A phenylalanine in a loop, just ahead of a short helix bearing proline, leucine and isoleucine, was the most distinctive residue of the site. The target was an Xcc1710-like domain-containing protein from Betaproteobacteria, possibly a single domain of it, and the binder was a 65-residue minibinder. All structures were predicted, and every binding outcome was computed from them rather than measured.

Target sequence: MKLHPKITVGQYAITGQGPGYVSVNGRRLEHSLIITPLQLDDTWPVARPEDLQTEHLLPLLDFQCDVVLLGTGLRQRFPSPALLRPLIEARIGVEVMDTAAACRTYHILTSEGRAVVAALIVEKPTP

Starting binder: MSERARRAYRIYRAYIDRGMEEELKRLVREYTPDMPYEDLKEYIKLGIMSRSMDRLIERLREVLQ

Co-folded model of the target and the binder:
């Protein structure tokens, strides 16, 4: 009997990244997003890391995940610990990095079968 | 809490326990100038990690040796 290939029907994969976009399943998305292998929300209303507020992070409490990868846009930024505390109190690990690094880390962790959520700020490039 | 986060916390505690908090503040200003010292303390206490903290944590360890 041949081994069955691992079938990832309906999974959301990050397939590319650049200034102003993240590609999911080959489609360029030019908006901030929250992604797991099973769910994609490409309407996350955080256009810049400076706009991040607690209400933007509360939806992350509804995922059954071990770790949140917070992609802070084009450069590494440091959100206030007060914003991140509710995740920590719910025993969700938080890793903060620029969005490009978050995309690469998401790919690795999902390939390992980890329960991960990526919250990715997709900043528009300056004119 | 990840192993990186536990290591960072142990190093931080060593500075506090040895009365070296002023040296810690100085190194934070040097290595992570965009991050207020009080926020960095809370990141470490909460186990929140960032890739830019790796250089700081390694430098903190070297000073303790």
């Amino acid at each position: 009997m041949k081994l069955h290939p691992k079938i990832t029907v309906g999974q959301y994969a990050i397939t590319g990244q650049g200034p102003g976009y993240v590609s999911v399943n080959g489609r360029r998305l030019e908006h901030s997003l929250i992604i797991t292998p099973l769910q994609l929300d490409d309407t996350w209303p955080v256009a810049r890391p400076e706009d991040l507020q607690t209400e933007h992070l509360l939806p992350l409490l509804d995922f059954q995940c071990d770790v949140v990868l917070l992609g802070t846009g084009l450069r590494q930024r440091f959100p206030s610990p007060a914003l991140l505390r509710p995740l920590i109190e719910a025993r969700i690990g938080v890793e903060v990095m620029d969005t490009a690094a978050a995309c690469r880390t998401y790919h690795i962790l999902t390939s390992e079968g980890r329960a991960v959520v990526a919250a990715l700020i997709v900043e528009k490039p300056t004119p | 809490m990840s192993e990186r986060a536990r290591r960072a916390y142990r190093i931080y505690r060593a500075y506090i326990d040895r009365g070296m908090e002023e040296e810690l503040k100085r190194l934070v200003r040097e290595y992570t100038p965009d991050m207020p010292y009080e926020d960095l303390k809370e990141y470490i206490k909460l186990g929140i990690m960032s890739r830019s903290m790796d250089r700081l944590i390694e430098r903190l360890r070297e000073v303790l040796q």

In the starting model, the binder's third helix placed Asp39, Glu42, Tyr43 and Leu46 against the target helix carrying Pro81, Leu84, Arg85 and Ile88. The binder loop that followed ran beside the target strand from Val94 to Val96, while binder Met35, Ser50 and Ser52 touched the phenylalanine, Phe78. Each variant was made from and compared with the reference, meaning the best design up to that point.

## Variant 1: M49Y

M49Y left computed binding about where it was. Binder Met49 had formed a backbone hydrogen bond with target Val96. Tyrosine kept it, added one with target Val94 and rested against Glu95. Elsewhere, binder Ser2, Arg51 and Ser52 found new contacts, while Arg51 left target Ala101 and Arg104. These rearrangements brought no clear net gain, and the starting design remained the reference.

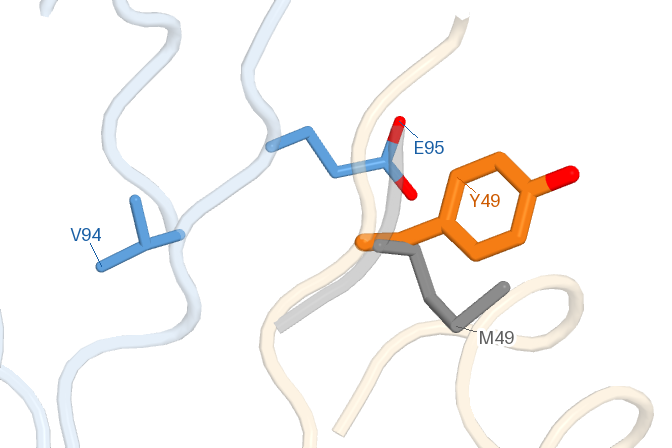
M49Y is shown with the old side chain in gray, the new one in orange, and target Val94 and Glu95 in blue. Each close-up shows one of several predicted models, with close polar atoms joined by dashes; a bond that most other predictions lack is treated as absent in the text.

## Variant 2: E42L

E42L was predicted to weaken binding. From the binder's third helix, Glu42 had leaned on target Pro81 and formed a salt bridge with Arg85. The variant could not be placed reliably on the target, so its contacts were unknown. Leucine could offer packing but no negative charge, which suggested that the salt bridge mattered. Glu42 was kept.

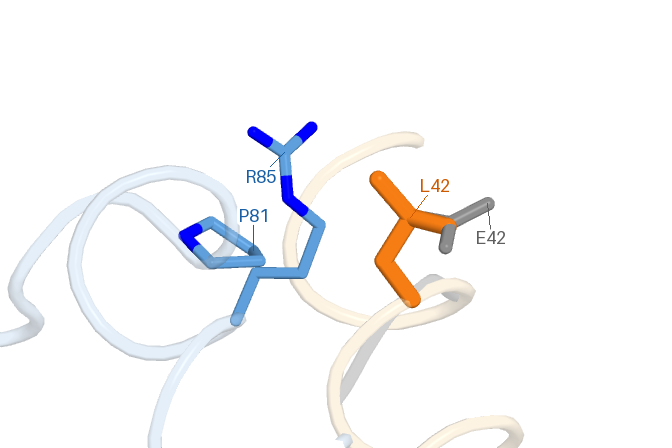
E42L is shown beside target Pro81 and Arg85.

## Variant 3: R4Q+I48L

With R4Q+I48L, computed binding went down sharply. Arg4, in the binder's first helix, had formed a salt bridge with target Glu95, and loop residue Ile48 had nestled among target Leu84, Ile88 and Val94. No dependable complex emerged for the variant. Either the lost charge or the altered hydrophobic shape could have been responsible, and neither replacement was carried forward.

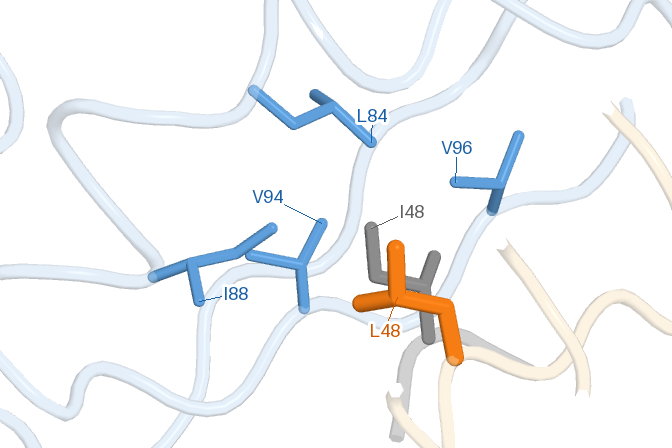
I48L appears with target Leu84, Ile88, Val94 and Val96.

## Variant 4: S50F

The loop replacement S50F lowered predicted binding. Binder Ser50 had hydrogen-bonded to target Gln76 and touched Phe78, whereas the variant's position on the target was uncertain. Phenylalanine removed the hydroxyl and added a large ring, perhaps more than this spot could accommodate. The reference kept its serine.

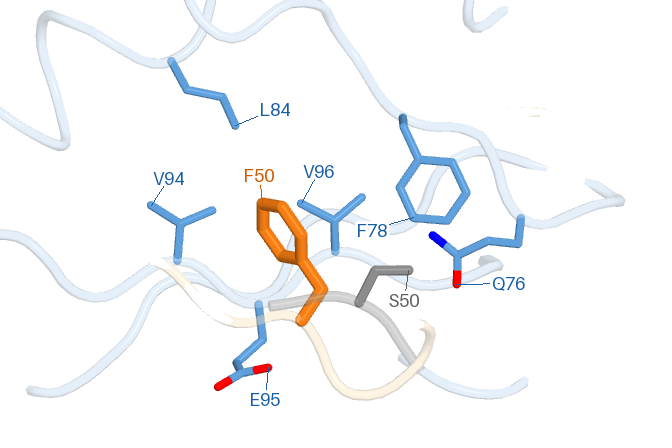
S50F is drawn near target Gln76, Phe78, Leu84 and Val94 through Val96.

## Variant 5: L46K

L46K was predicted to weaken binding greatly and was dropped. Leu46, in the binder's third helix, had lain against target Ile88. The lysine variant gave no trustworthy bound arrangement. A likely reason was that a charged, flexible side chain made a poor partner for isoleucine, since shielding a charge from water is costly.

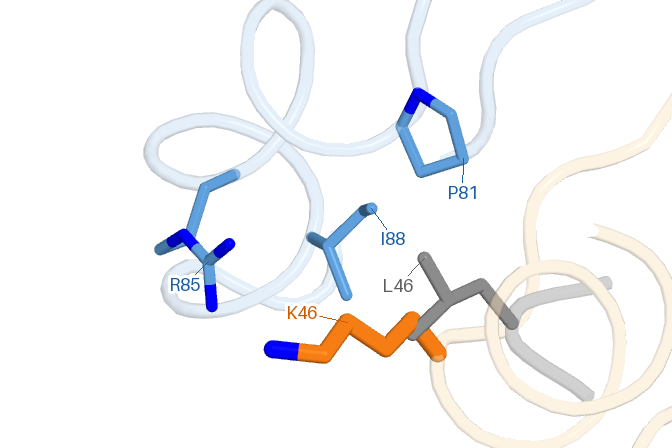
L46K is shown with target Pro81, Arg85 and Ile88.

## Variant 6: Y43R

Computed binding fell steeply with Y43R. Tyr43, also in the binder's third helix, had hydrogen-bonded to the backbone of target Pro79 while packing against Pro81 and Leu84. Contacts for the arginine could not be established. Although it could donate hydrogen bonds, it probably could not stand in for an aromatic ring on this nonpolar surface. Tyrosine stayed.

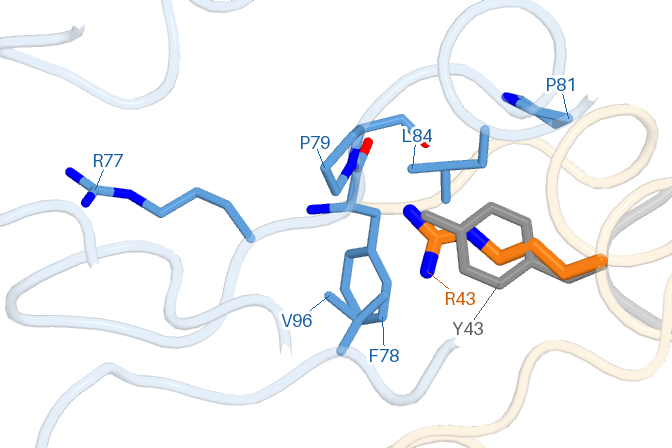
Y43R, laid onto the reference's pose, is shown with target Arg77, Phe78, Pro79, Pro81, Leu84 and Val96.

## Variant 7: D34L

D34L made little difference to predicted binding. Asp34, in the loop before the binder's third helix, had only grazed target Phe78, and leucine instead rested on target Arg75. Binder Tyr43 gained contact with Phe78 as Ser52 lost it, and binder Arg51 moved off target Ala101 and Arg104. The new packing seemed to offer no net advantage, so the reference stood.

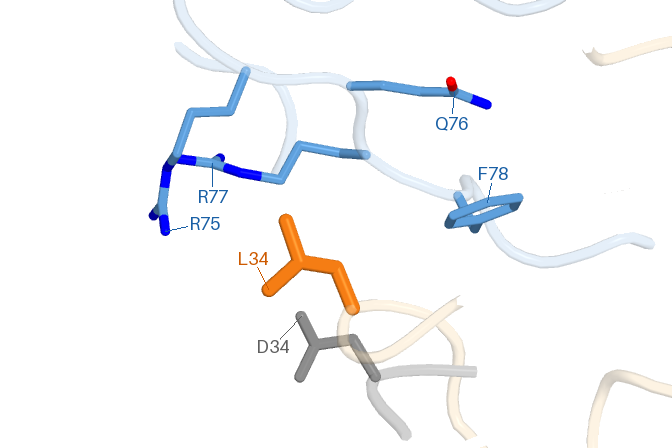
D34L appears beside the target stretch from Arg75 to Phe78.

## Variant 8: R4K+Y43I

Together, R4K+Y43I were predicted to weaken binding. The binder had no reliable placement, leaving it unclear whether lysine preserved Arg4's salt bridge with target Glu95. Isoleucine kept binder position 43 hydrophobic but lacked both the ring and the hydroxyl that had reached target Pro79. That loss was a plausible cause, although the pair did not isolate it. Both replacements were set aside.

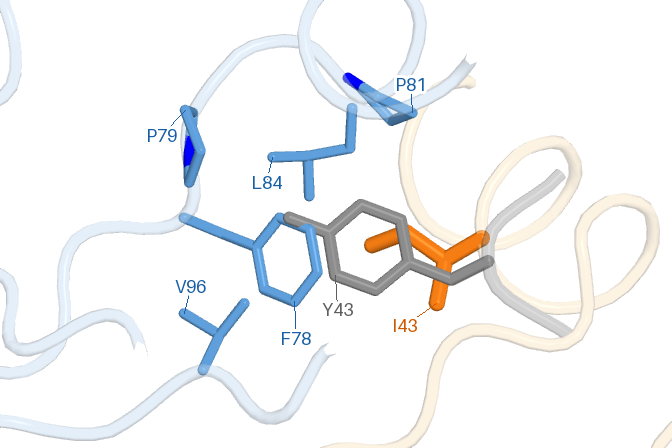
Y43I is drawn with target Phe78, Pro79, Pro81, Leu84 and Val96.

## Variant 9: Y43D

Y43D sent computed binding far down and was discarded. No convincing complex was found. Aspartate was probably too short to reproduce the tyrosine's bond to target Pro79, and too polar to cover Pro81 and Leu84. With either charge faring badly at binder position 43, the missing tyrosine looked a better explanation than the sign of the charge.

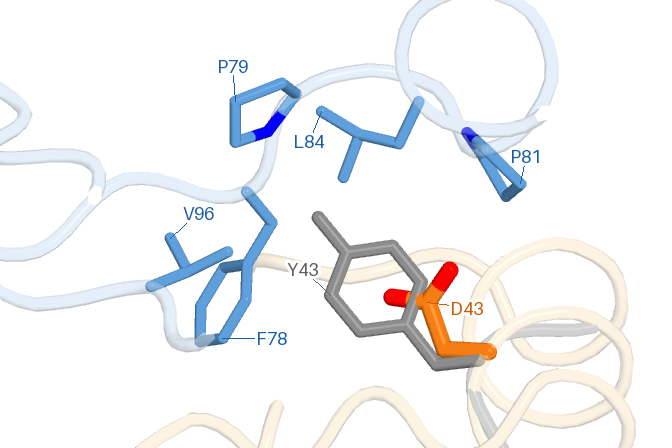
Y43D, superimposed on the reference's pose, appears with target Phe78, Pro79, Pro81, Leu84 and Val96.

## Variant 10: D39H

D39H was predicted to strengthen binding, and the variant became the reference. Early in the binder's third helix, Asp39 had touched target Pro81, while histidine spanned both Ser80 and Pro81. Binder Thr32 and Tyr43 gained packing on target Phe78, and Tyr43 also on Pro79. In exchange, the binder lost Arg4's salt bridge with Glu95, Ile48's contact with Val94 and Ser50's hydrogen bond to Gln76. Closer seating on the target loop may have outweighed those losses in this design.

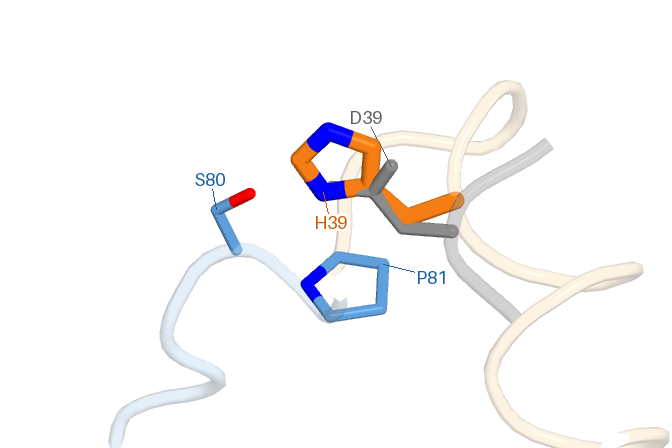
D39H is shown next to target Ser80 and Pro81.

## Variant 11: D34G

Computed binding went up with D34G, which joined His39 in the reference. Binder Asp34 had brushed target Gln76, Arg77 and Phe78, and glycine only skimmed Phe78. Binder Ile48 gained contact with target Pro81, while Tyr43 lost its packing on Leu84 and Met53 its packing on Phe78. The contacts did not explain the gain. Since leucine had earlier removed the same charge without benefit, glycine's small size or backbone freedom may have let the loop settle better.

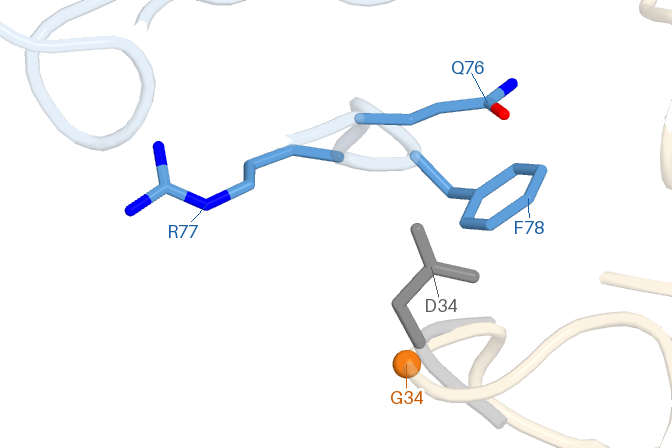
D34G is drawn with target Gln76, Arg77 and Phe78.

## Variant 12: E42K

The charge reversal E42K caused a large drop in predicted binding. Binder Glu42 had still been touching target Pro81 and pairing with Arg85, and the lysine variant had no well-defined bound position. Lysine would have put a positive charge near the arginine. Taken with E42L, this suggested a need for an acidic side chain, and glutamate was retained.

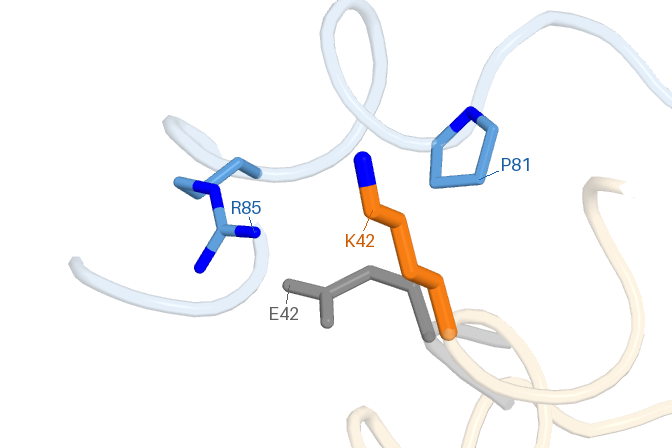
E42K appears alongside target Pro81 and Arg85.

## Variant 13: V28L+I48Y

V28L+I48Y raised computed binding, and both replacements entered the reference. Position 28, in the binder's second helix, made no lasting target contact with either side chain. Binder Ile48 had touched target Pro81, Leu84 and Ile88. Tyrosine there packed against Phe78, Leu84, Ile88 and Val94 and hydrogen-bonded to the backbone of Val94, bridging the target's loop, helix and strand.

The backbone of binder Pro33 also gained a hydrogen bond to target Gln76, and that of Gly34 one to the backbone of Phe78. Binder Tyr43 traded packing on Pro79 for Leu84, while Met49 lost its backbone bond with Val94 and its contact with Glu95. Tyr48 offered the more visible explanation, but an effect of Leu28 on the binder's fold could not be excluded, so the gain belonged to the pair.

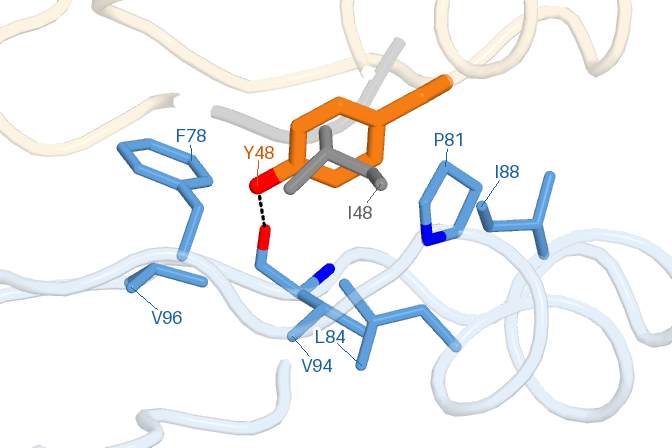
I48Y is shown among target Phe78, Pro81, Leu84, Ile88, Val94 and Val96.

## Variant 14: H39V

H39V was predicted to weaken binding severely. Binder His39 had covered target Ser80 and Pro81, but with valine the modelled complex became unreliable. Valine branches close to the backbone, tends to suit helices poorly and lacks the polarity of histidine and aspartate, so it may have disturbed this end of the third helix. The reference was unchanged.

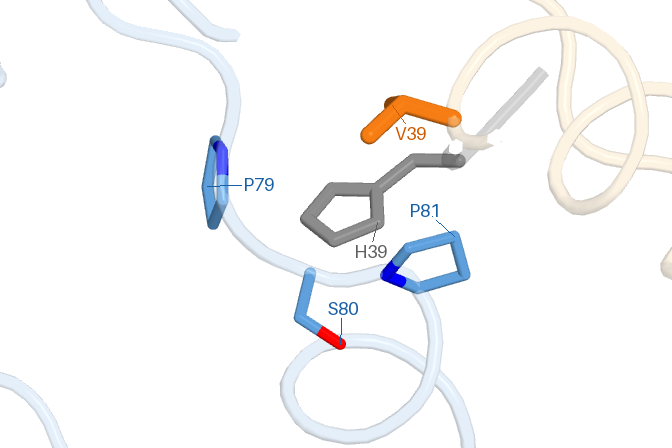
H39V is drawn beside target Pro79, Ser80 and Pro81.

## Variant 15: S52M

Predicted binding held roughly steady with S52M. Ser52, in the binder's fourth helix, had scarcely reached target Phe78. The longer methionine lay against both Gln76 and Phe78, but binder Thr32 lost its own contact with that ring. One contact may simply have substituted for another, and the replacement was not adopted.

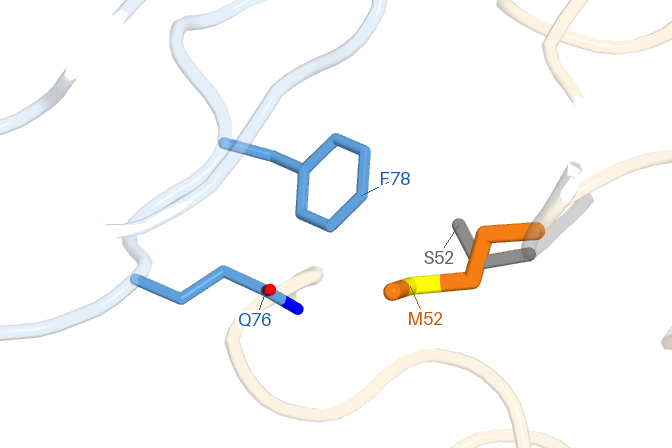
S52M appears with target Gln76 and Phe78.

## Variant 16: Y48Q

After Y48Q, computed binding went down by a wide margin. Binder Tyr48 had filled the space among target Phe78, Leu84, Ile88 and Val94, whereas glutamine made only glancing contact with Ile88, Val94 and Glu95 and lost the hydrogen bond to Val94. Binder Tyr43 also came away from target Ile88, though Met53 gained contact with Phe78. The position appeared to need a large nonpolar surface, and tyrosine was kept.

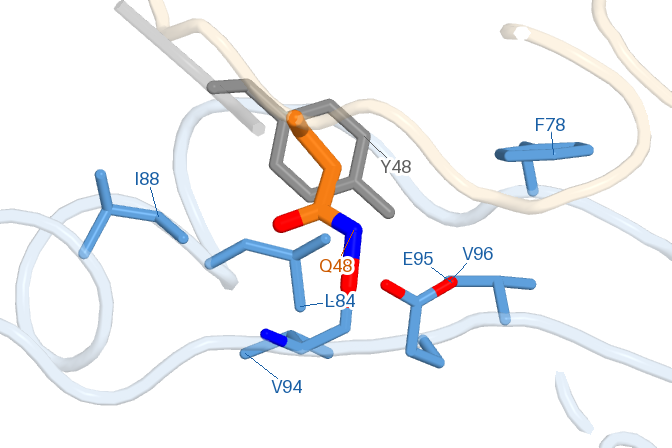
Y48Q is shown with target Phe78, Leu84, Ile88 and Val94 through Val96.

## Variant 17: H39D+K41E

H39D+K41E left predicted binding essentially unchanged, so the reference stayed. Restoring aspartate at binder position 39 kept the contact with target Pro81 but gave up Ser80, and binder Tyr48 lost its packing on Leu84. Position 41, in the binder's third helix, had no consistent target contact before or after. The contacts did not explain why undoing an earlier gain cost nothing. Glu41 may have compensated, or the intervening replacements may have made histidine less important.

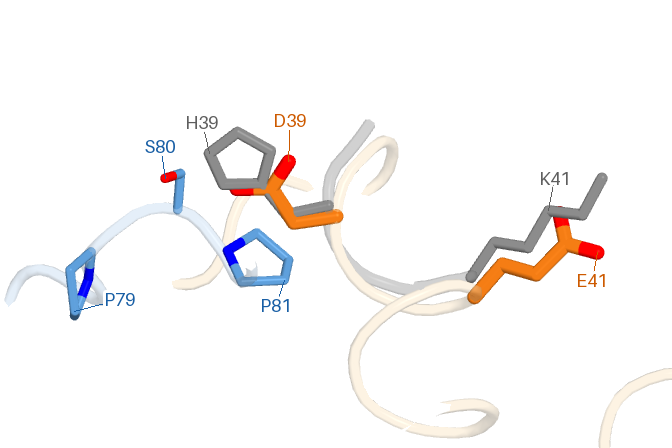
H39D+K41E is drawn with target Pro79, Ser80 and Pro81.

## The resulting design

The best design overall was variant 13, which carried V28L+D34G+D39H+I48Y and was predicted to bind far more strongly than the starting binder. Its interface was modelled with confidence.

Final sequence: MSERARRAYRIYRAYIDRGMEEELKRLLREYTPGMPYEHLKEYIKLGYMSRSMDRLIERLREVLQ

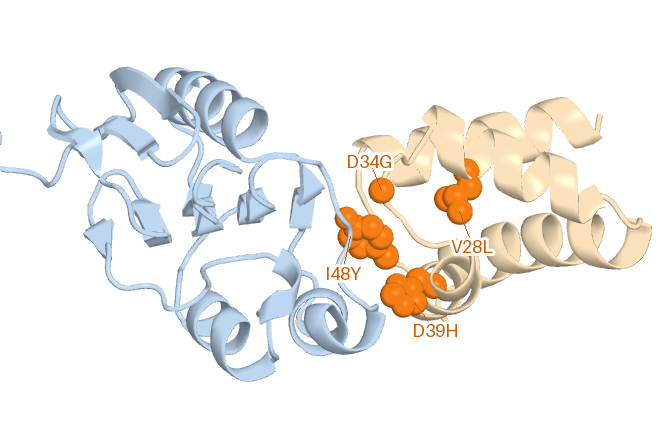
The whole final complex is shown with the target in pale blue, the binder in pale orange and the side chains that differ from the start as orange spheres.

## What the predictions favored

The predictions favored a hydrophobic core of binder Tyr43, Leu46 and Tyr48 over target Phe78, Pro81, Leu84, Ile88 and Val94. Each tyrosine combined ring packing with a hydrogen bond to the target backbone, Tyr43 to Pro79 and Tyr48 to Val94, although Tyr48's advantage over isoleucine was seen only alongside Leu28. Beside that core, they favored glutamate at binder position 42, facing target Arg85. The salt bridge from binder Arg4, by contrast, was absent from the best design.

Along the target loop, glycine was preferred at binder position 34, where the final model had Pro33 and Gly34 making backbone hydrogen bonds while Thr32 and Met35 enclosed target Phe78. Binder position 39 suited histidine, with aspartate comparable when accompanied by Glu41.

Larger side chains at binder positions 34, 49 and 52 made new contacts without improving computed binding. The replacements to avoid, on these predictions, were charged residues at 43, lysine at 46, glutamine at 48, valine at 39, phenylalanine at 50, and those that removed or reversed the negative charge at 42.